# Mutating a minibinder against a YhbY family RNA-binding protein

The target is a YhbY family RNA-binding protein from Amygdalobacter.

Target sequence: MTSKQRAFLIKLSHTLQANCQIGKAGLVEGNLQQLDAMLDKTELVKANVLPTFDTDLRDLANEIAKDIKAEVVIVIGRKIVFYRHSKELAKKGKALVLPR

Starting binder sequence: DIIIIIIYKIIYLEERIRRYKEEYERLEREYDRIENEIDNDKNRDNNEEKREELDRLTYELERIEEFKYRRLRRRLRRFRRILYIIILA

Predicted structure:
Amino acid sequence: MTSKQRAFLIKLSHTLQANCQIGKAGLVEGNLQQLDAMLDKTELVKANVLPTFDTDLRDLANEIAKDIKAEVVIVIGRKIVFYRHSKELAKKGKALVLPR
Amino acid sequence: DIIIIIIYKIIYLEERIRRYKEEYERLEREYDRIENEIDNDKNRDNNEEKREELDRLTYELERIEEFKYRRLRRRLRRFRRILYIIILA
């Protein structure tokens, strides 16, 4: 992901709702499947890490992104924004068009 | 005395790290406040100015985390390790 593409995704993320919650159990298969499905539906997902999950959030974000083959756009406080191209949305002509 | 010097460096680094953590948390609260103002959905032009401010805050938060907080934490771990080795010797 280029710096220009990342900046574009960051700007889009500012108004996203954090519709995915990540707790200590959030690294189990079920929660990763939820995030995976949301990325297929929207390509850009903002997740909130619950306050009781005390971990390094940058390390957590990178671990999750590796597992679901997504990219980390940004970590802001306890929120993580993920991006992954969706073939499903591309078939509908609704996939995000990243700057060159 | 080398041990005393290392202890002072550790205390100094701990204080600097605390100050940067407090600054990060202050900026994070400001980010959250402005983000909530956008959810009120009242004025598209006003929302654009707020989006620009959120963008500026995002880069400032990332800079503090990457260049100040993480760098200082690595240095603190190094000095703590040195002190541990000296005490064991």
């Amino acid at each position: 992901m280029t710096s220009k593409q990342r900046a574009f995704l960051i700007k889009l993320s500012h108004t996203l709702q954090a519709n995915c919650q990540i707790g200590k159990a959030g690294l189990v298969e079920g929660n990763l499947q939820q995030l995976d499905a949301m990325l297929d539906k929207t390509e850009l997902v903002k997740a909130n890490v619950l306050p009781t999950f005390d971990t390094d959030l940058r390390d957590l974000a990178n671990e999750i992104a590796k597992d679901i083959k997504a990219e980390v756009v940004i970590v802001i406080g306890r929120k993580i924004v993920f991006y992954r191209h969706s073939k499903e949305l591309a078939k509908k002509g609704k996939a995000l068009v990243l700057p060159r | 005395d080398i041990i005393i010097i290392i202890i002072y460096k550790i205390i100094y680094l701990e204080e600097r790290i605390r100050r940067y953590k407090e600054e990060y948390e202050r900026l994070e609260r400001e980010y959250d406040r402005i983000e909530n103002e956008i959810d009120n959905d009242k004025n598209r032009d006003n929302n654009e100015e707020k989006r620009e401010e959120l963008d500026r805050l995002t880069y400032e938060l990332e800079r503090i985390e990457e260049f100040k907080y993480r760098r200082l934490r690595r240095r603190l771990r190094r000095f703590r390790r040195i002190l541990y080795i000296i005490i064991l010797a």

All structures and outcomes here are computed predictions rather than measurements, so real binding may differ.

## Step 1: glutamate 35 to lysine, arginine 70 to alanine

This pair of mutations scores below the reference, meaning the best design so far, here the starting binder. Originally, binder Glu35 in helix 1 forms salt bridges with target Lys46 and Lys79, while binder Arg70 in helix 2 pairs with target Asp56. The variant cannot be placed reliably on the target. Lost charge pairing is a plausible cause, though neither mutation can be singled out.

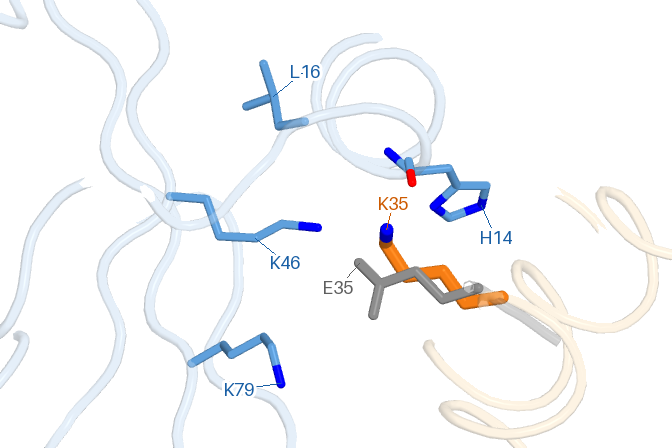
Glutamate 35 to lysine, with the old side chain in gray, the new one in orange and target residues, including Lys46 and Lys79, in blue. Each close-up shows one of several predicted models, with close polar atoms joined by dashes; a bond that most other predictions lack is treated as absent in the text.

## Step 2: arginine 70 to aspartate

Changing arginine 70 to aspartate also scores below the reference. Binder Arg70 lies against target Arg58, an awkward pairing of like charges, but also bridges to target Asp56. With aspartate, the binding position becomes uncertain. Keeping the attraction to the target's acid may matter more than relieving that repulsion.

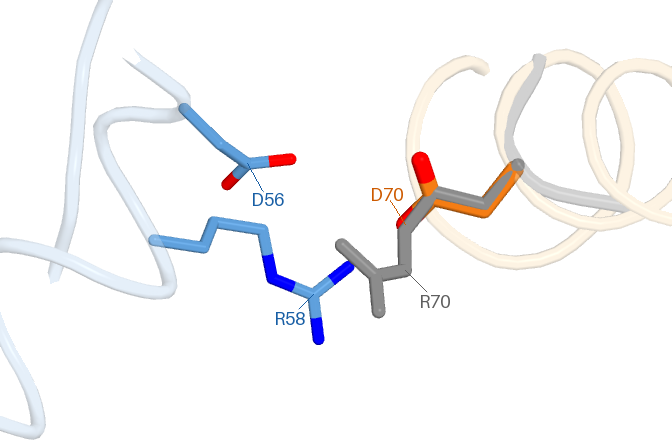
Arginine 70 to aspartate, overlaid on the earlier pose beside target Asp56 and Arg58.

## Step 3: tyrosine 31 to isoleucine, arginine 51 to serine

Together, these mutations score below the reference. Binder Tyr31 in helix 1 hydrogen-bonds to target His14 and rests against target Ile76, while binder Arg51 in helix 2 contacts target Thr15. Isoleucine has no hydroxyl and serine has little reach, so either could contribute, but there is no trustworthy complex to inspect.

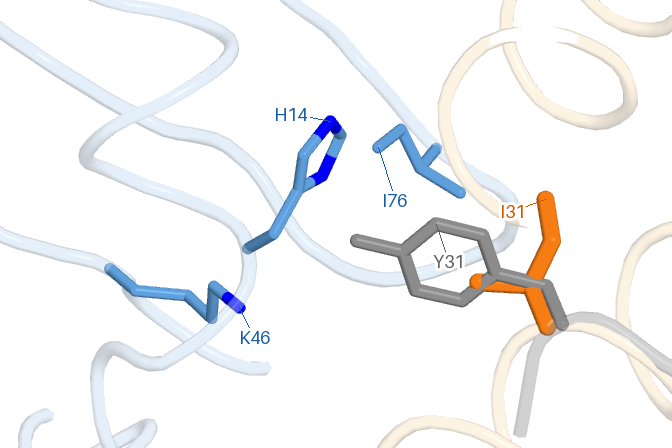
Tyrosine 31 to isoleucine, overlaid on the earlier pose with target His14, Lys46 and Ile76.

## Step 4: tyrosine 31 to isoleucine, leucine 54 to glutamate, tyrosine 59 to serine, glutamate 65 to aspartate

The combined variant scores below the reference. Besides losing Tyr31, the binder alters helix 2, where its Leu54 covers target His14, its Tyr59 grazes target Ala7 and Ile10, and its Glu65 meets target Arg58. No dependable arrangement emerges. Removing nonpolar cover from target His14 is one possible explanation.

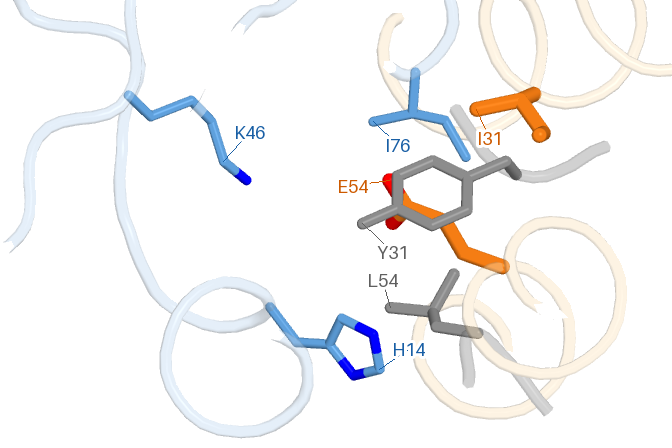
Tyrosine 31 to isoleucine and leucine 54 to glutamate, with target His14, Lys46 and Ile76.

## Step 5: arginine 51 to leucine

Arginine 51 to leucine scores above the reference and is carried forward. Where arginine rests on target Thr15, leucine only brushes it and the adjacent His14. The gains lie elsewhere: binder Tyr31 settles against target His14, binder Tyr59 against target Ile10, and binder Arg70 pairs with target Asp59. Binder Asp32 and Glu35 lose their salt bridges to target Lys79. Removing a positive charge near this basic surface may let the helices seat better.

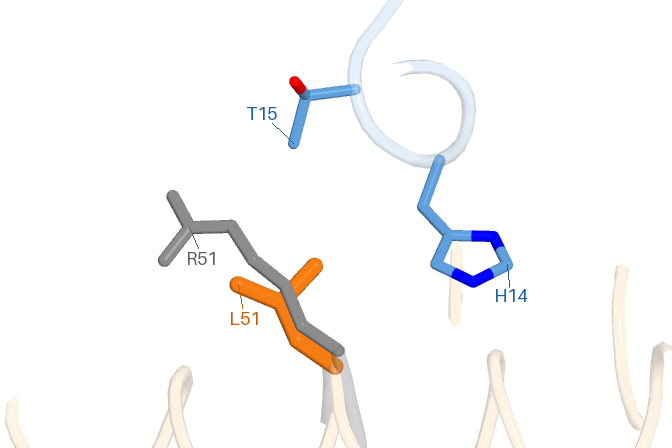
Arginine 51 to leucine, beside target His14 and Thr15.

## Step 6: glutamate 28 to arginine

Glutamate 28 to arginine, in helix 1, scores below the new reference. The glutamate skims target Gly77 and Arg78, whereas arginine presses against that glycine. Binder Glu35 regains target Lys79, but binder Tyr59 loses its packing with target Ile10. Added positive charge may be unwelcome beside this basic stretch of the target.

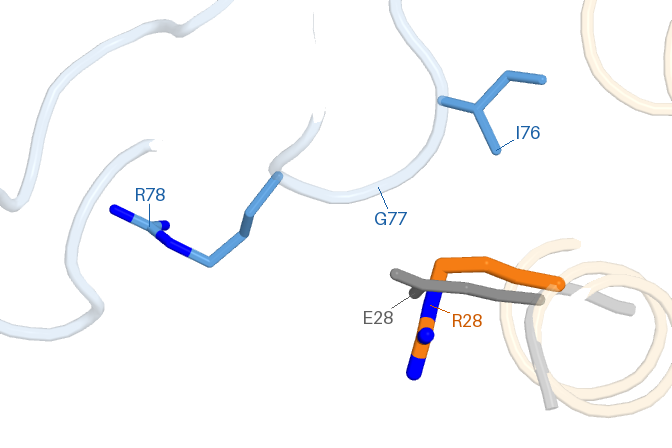
Glutamate 28 to arginine, near target Ile76, Gly77 and Arg78.

## Step 7: aspartate 39 to methionine, aspartate 55 to threonine

This pair scores above the reference, and both mutations are kept. In helix 1, binder Met39 packs against target Thr15, replacing a faint contact with target Gln17. In helix 2, binder Thr55 preserves aspartate's hydrogen bonds to target His14 and trades a salt bridge with target Lys11 for packing against target Ile10.

Binder Glu48 takes over that bridge, and binder Leu51 closes onto target Lys11 and His14. A snugger fit along this target helix may outweigh packing lost at target Arg58, Ile76 and Gly77, though the credit belongs to the pair.

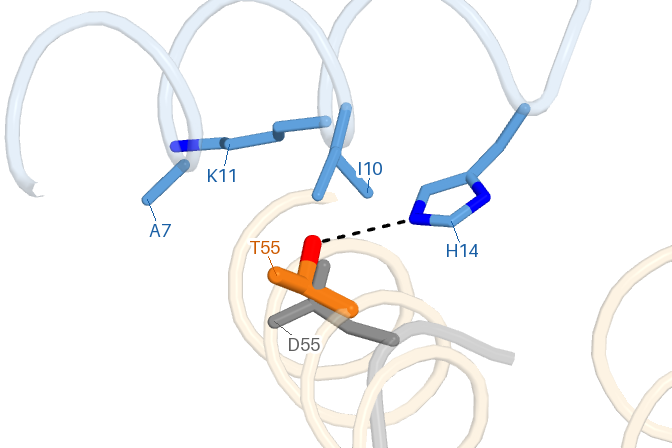
Aspartate 55 to threonine, with target Ala7, Ile10, Lys11 and His14.

## Step 8: threonine 58 to alanine

With threonine 58 to alanine in helix 2, the design scores above the reference and replaces it. Threonine contacts target Ile10 and Ile74, while alanine sits against target Ile76. Binder Leu61 and Glu62 give up some packing, but binder Tyr24, Tyr31 and Glu35 recover contacts with target Gly77, Ile76 and Lys46, respectively. A small nonpolar side chain probably suits this hydrophobic patch and lets the binder's helix 1 settle.

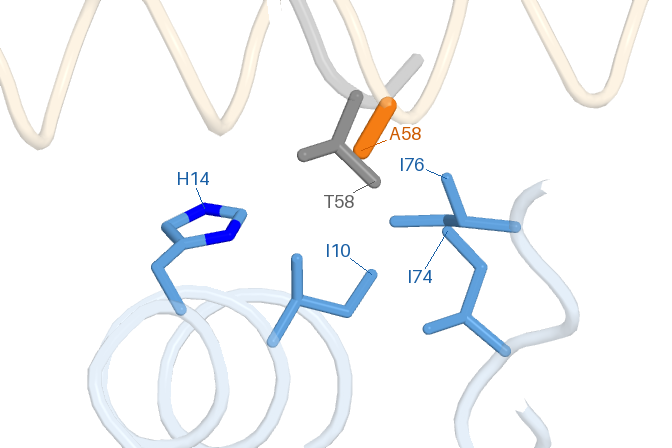
Threonine 58 to alanine, among target Ile10, His14, Ile74 and Ile76.

## Step 9: glutamate 35 to leucine, glutamate 48 to aspartate, leucine 51 to valine, glutamate 62 to aspartate

These mutations score far below the reference. Beforehand, binder Glu35 pairs with target Lys46, binder Glu48 with target Lys11, and binder Glu62 with target Arg6 and Arg58. The variant docks differently: its Leu35 meets target Ala7 and Lys11, its Val51 meets target Ser3, and its Asp62 pairs with target Lys79. The original salt bridges may help set the binder's orientation.

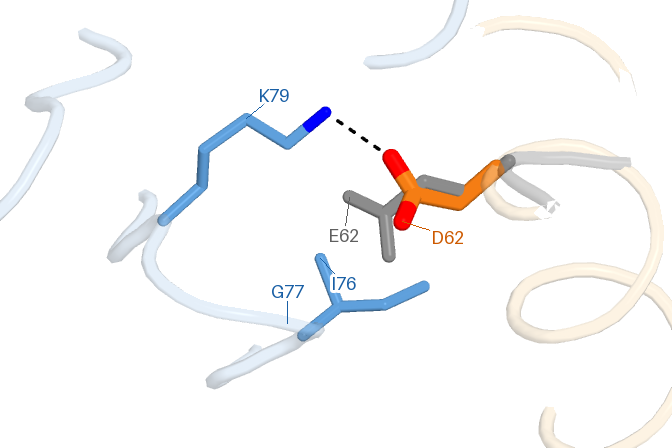
Glutamate 62 to aspartate near target Ile76, Gly77 and Lys79, with the old binder overlaid on the new pose.

## Step 10: tyrosine 24 to leucine, isoleucine 38 to valine, glutamate 48 to phenylalanine, tyrosine 59 to arginine

Again the variant scores far below the reference. In helix 1, binder Leu24 loses tyrosine's packing and hydrogen bond at the backbone of target Gly77. Binder Phe48 cannot form a salt bridge with target Lys11, and binder Arg59 gives up tyrosine's contact with target Ile10. Binder position 38 still grazes target Thr15, so the other three mutations seem likelier causes.

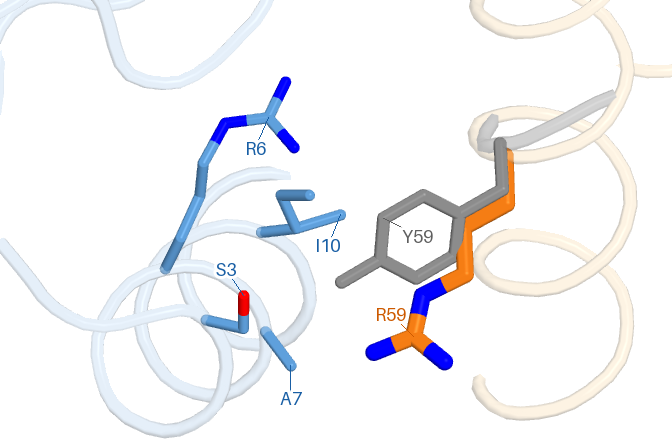
Tyrosine 59 to arginine, with target Ser3, Arg6, Ala7 and Ile10.

## Step 11: glutamate 52 to aspartate

Glutamate 52 to aspartate, in helix 2, scores about level with the reference and is not adopted. Both acids form a salt bridge with target Lys11, so the shorter side chain appears to reach well enough.

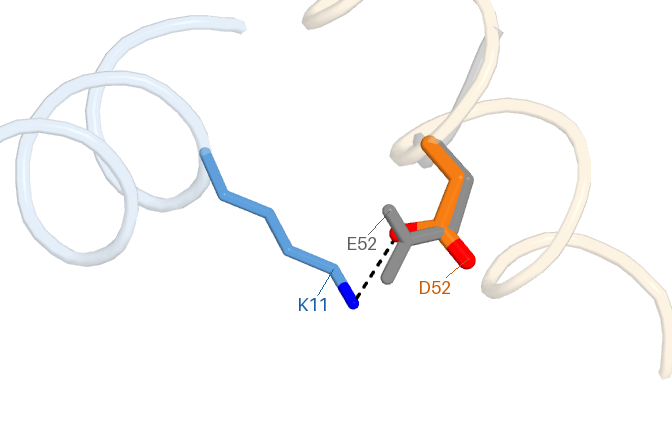
Glutamate 52 to aspartate, beside target Lys11.

## Step 12: glutamate 28 to leucine, glutamate 35 to methionine, alanine 58 to glutamate, glutamate 62 to phenylalanine

This set scores far below the reference. It removes the acids at binder positions 35 and 62 that engage target Lys46, Arg6 and Arg58. It also puts a larger, charged residue where binder Ala58 meets target Ile76. Either change could be costly, but the variant's placement is too uncertain to tell.

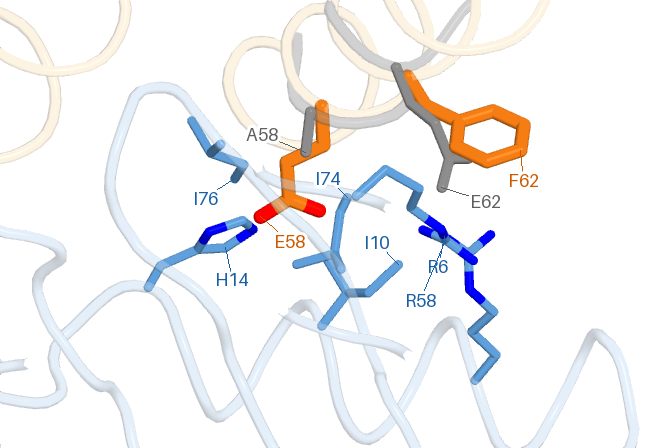
Alanine 58 to glutamate and glutamate 62 to phenylalanine, overlaid on the earlier pose near target Arg6, Arg58, Ile74 and Ile76.

## Step 13: aspartate 1 to histidine, glutamate 25 to aspartate, isoleucine 38 to valine, lysine 42 to proline

The variant scores roughly even with the reference, which stays in place. Binder loop positions 1 and 42 and helix 1 position 25 make no lasting target contact before or after. Binder Val38 brushes target Thr15 as isoleucine does, consistent with a largely undisturbed interface.

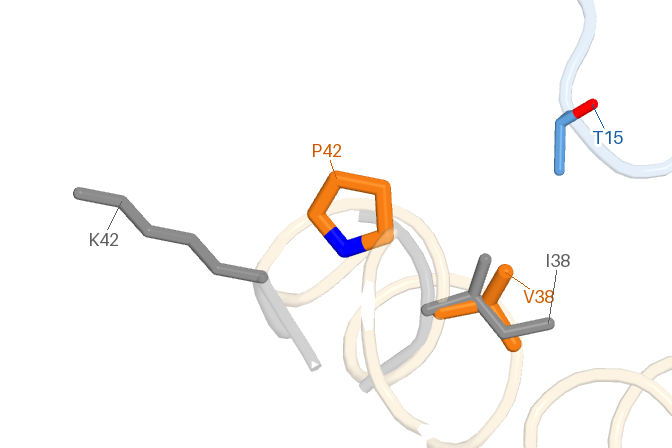
Isoleucine 38 to valine and lysine 42 to proline, with target Thr15.

## Step 14: glutamate 28 to tyrosine, asparagine 47 to arginine, arginine 71 to proline, arginine 74 to histidine

This combination scores above the reference, and all four mutations are carried forward. Binder Tyr28 lies against target Ile76 and Gly77, where glutamate only skims the glycine. In helix 2, binder Arg47 gains a light touch on target Thr15 and binder Glu66 packs against target Arg58, while binder positions 71 and 74 remain off the interface.

The aromatic packing is a tempting explanation, but it is not tested alone. Proline usually strains a helix and may simply be tolerated here.

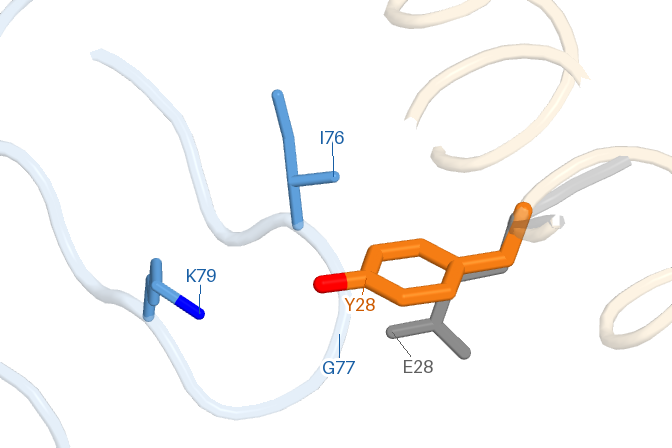
Glutamate 28 to tyrosine, with target Ile76, Gly77 and Lys79.

## Step 15: tyrosine 31 to histidine, glutamate 48 to tyrosine, threonine 55 to tyrosine, arginine 70 to asparagine

The resulting design scores far below the reference. Binder His31 and Tyr55 still pack against the target, but neither retains its predecessor's hydrogen bonding to target His14. Salt bridges also vanish, from binder position 48 to target Lys11 and from binder position 70 to target Asp56 and Asp59. New packing apparently cannot make up for these combined polar losses.

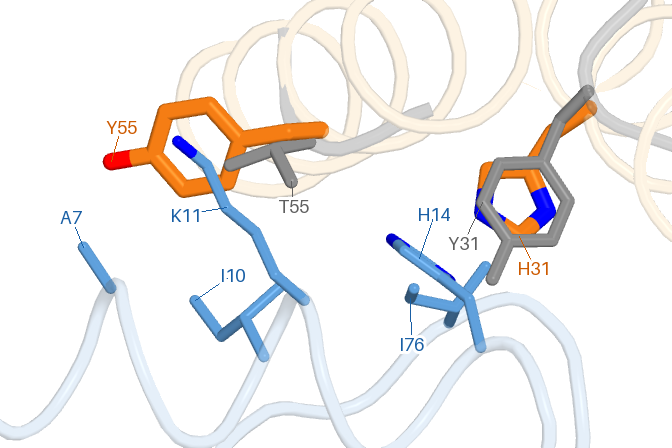
Threonine 55 to tyrosine and tyrosine 31 to histidine, with target Ile10, Lys11, His14 and Ile76.

## Step 16: leucine 61 to methionine

Leucine 61 to methionine, in helix 2, scores about the same as the reference and is not kept. Methionine makes fuller contact with target Ile76 than leucine does, yet this brings no clear benefit. Either nonpolar side chain seems adequate.

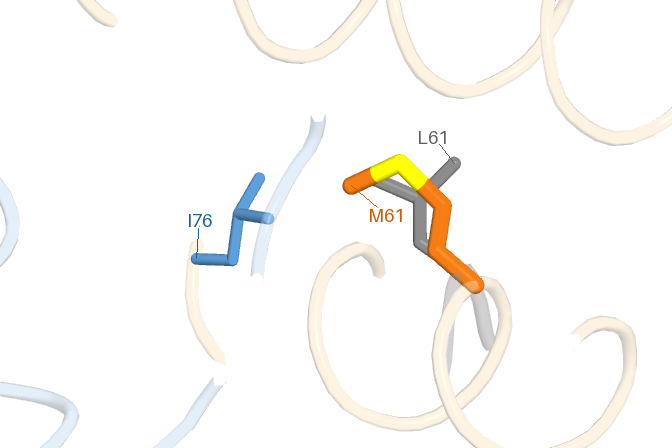
Leucine 61 to methionine, beside target Ile76.

## Step 17: methionine 39 to leucine, leucine 54 to phenylalanine

The two mutations score below the reference. Binder Leu39 only grazes target Thr15, where methionine packs. Binder Phe54 extends leucine's contact with target His14 to target Ile10 and Lys11. Binder Ile38 and Arg47 gain contacts with that histidine, but binder Tyr31 loses hold of it and binder Thr55 loses its backbone hydrogen bond to it. The bulky ring may disturb this network, although its effect is not isolated.

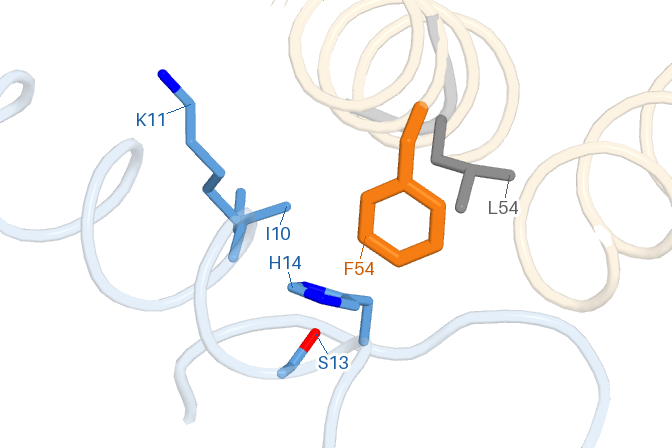
Leucine 54 to phenylalanine, with target Ile10, Lys11, Ser13 and His14.

## Step 18: leucine 61 to glutamate

Mutating leucine 61 to glutamate scores below the reference. Both residues only lightly touch target Ile76, with glutamate also brushing target Gly77, so the contacts explain little. Since methionine is tolerated, the cost may come from placing a charge beside a nonpolar patch.

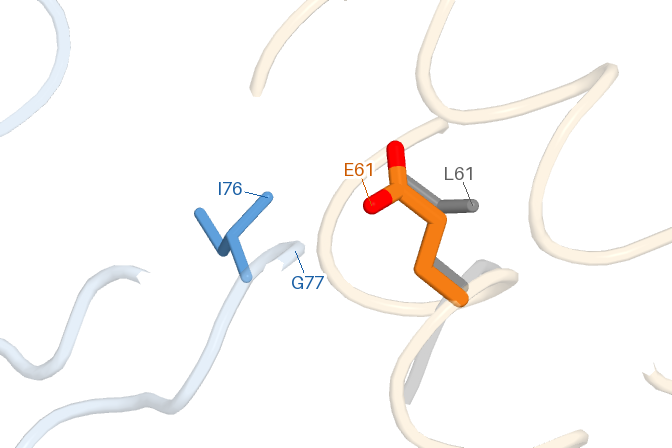
Leucine 61 to glutamate, near target Ile76 and Gly77.

## Step 19: glutamate 52 to methionine

Glutamate 52 to methionine scores roughly on a par with the reference and is not adopted. The salt bridge to target Lys11 disappears without evident cost, perhaps because binder Glu48 already pairs with that lysine.

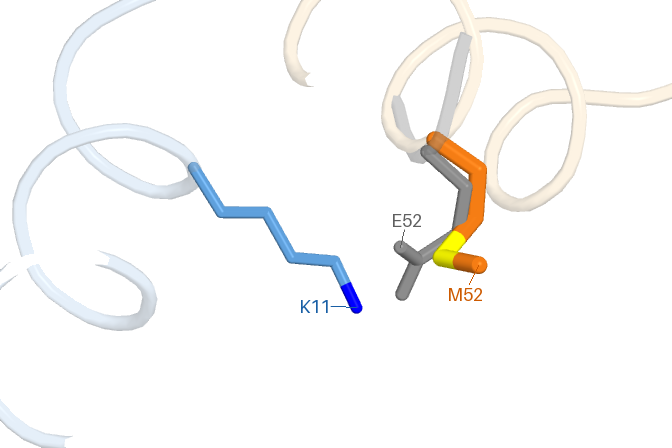
Glutamate 52 to methionine, with target Lys11.

## The final design and what this target wants

The best design is the reference from step 14, which scores far above the start and has a confidently predicted interface. Its new residues are Tyr28, Met39, Arg47, Leu51, Thr55, Ala58, Pro71 and His74.

Final binder sequence: DIIIIIIYKIIYLEERIRRYKEEYERLYREYDRIENEIMNDKNRDNREEKLEELTRLAYELERIEEFKYRPLRHRLRRFRRILYIIILA

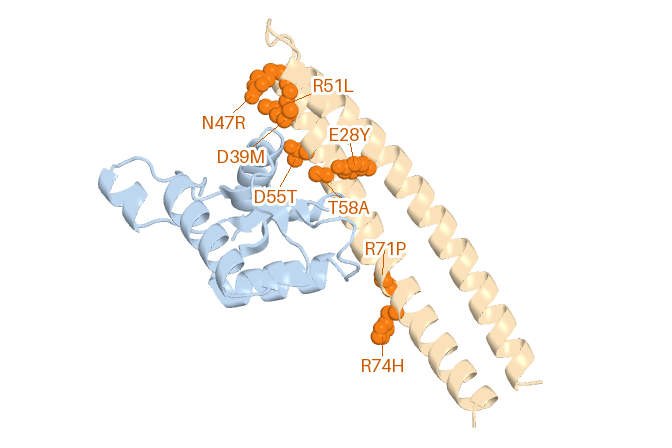
The final complex, with the target in pale blue, the binder in pale orange and side chains that differ from the start as orange spheres.

The predictions favor a binder that surrounds target His14 with hydrogen bonds from its Tyr31 and Thr55 and with medium-sized nonpolar side chains at its positions 51 and 54. Nearby, binder Met39 and Tyr59 cover target Thr15 and Ile10. Around target Ile76 and Gly77, the favored binder has tyrosines at 24 and 28, a small alanine at 58, and leucine or methionine at 61.

Complementary charges border this packing: binder Glu35 faces target Lys46, binder Glu48 faces target Lys11, binder Glu62 faces target Arg6 and shares target Arg58 with binder Glu66, and binder Arg70 faces target Asp56 and Asp59. The acid at binder position 52 appears optional.

Single mutations in the binder argue against arginine at 28 or 51, glutamate at 61 and aspartate at 70. With less certainty, combined mutations argue against bulky rings at 54 and 55, replacing the interface tyrosines, or removing several salt bridges at once. Overall, the predictions favor added packing that leaves the hydrogen bonds to target His14 and the main charge pairs intact.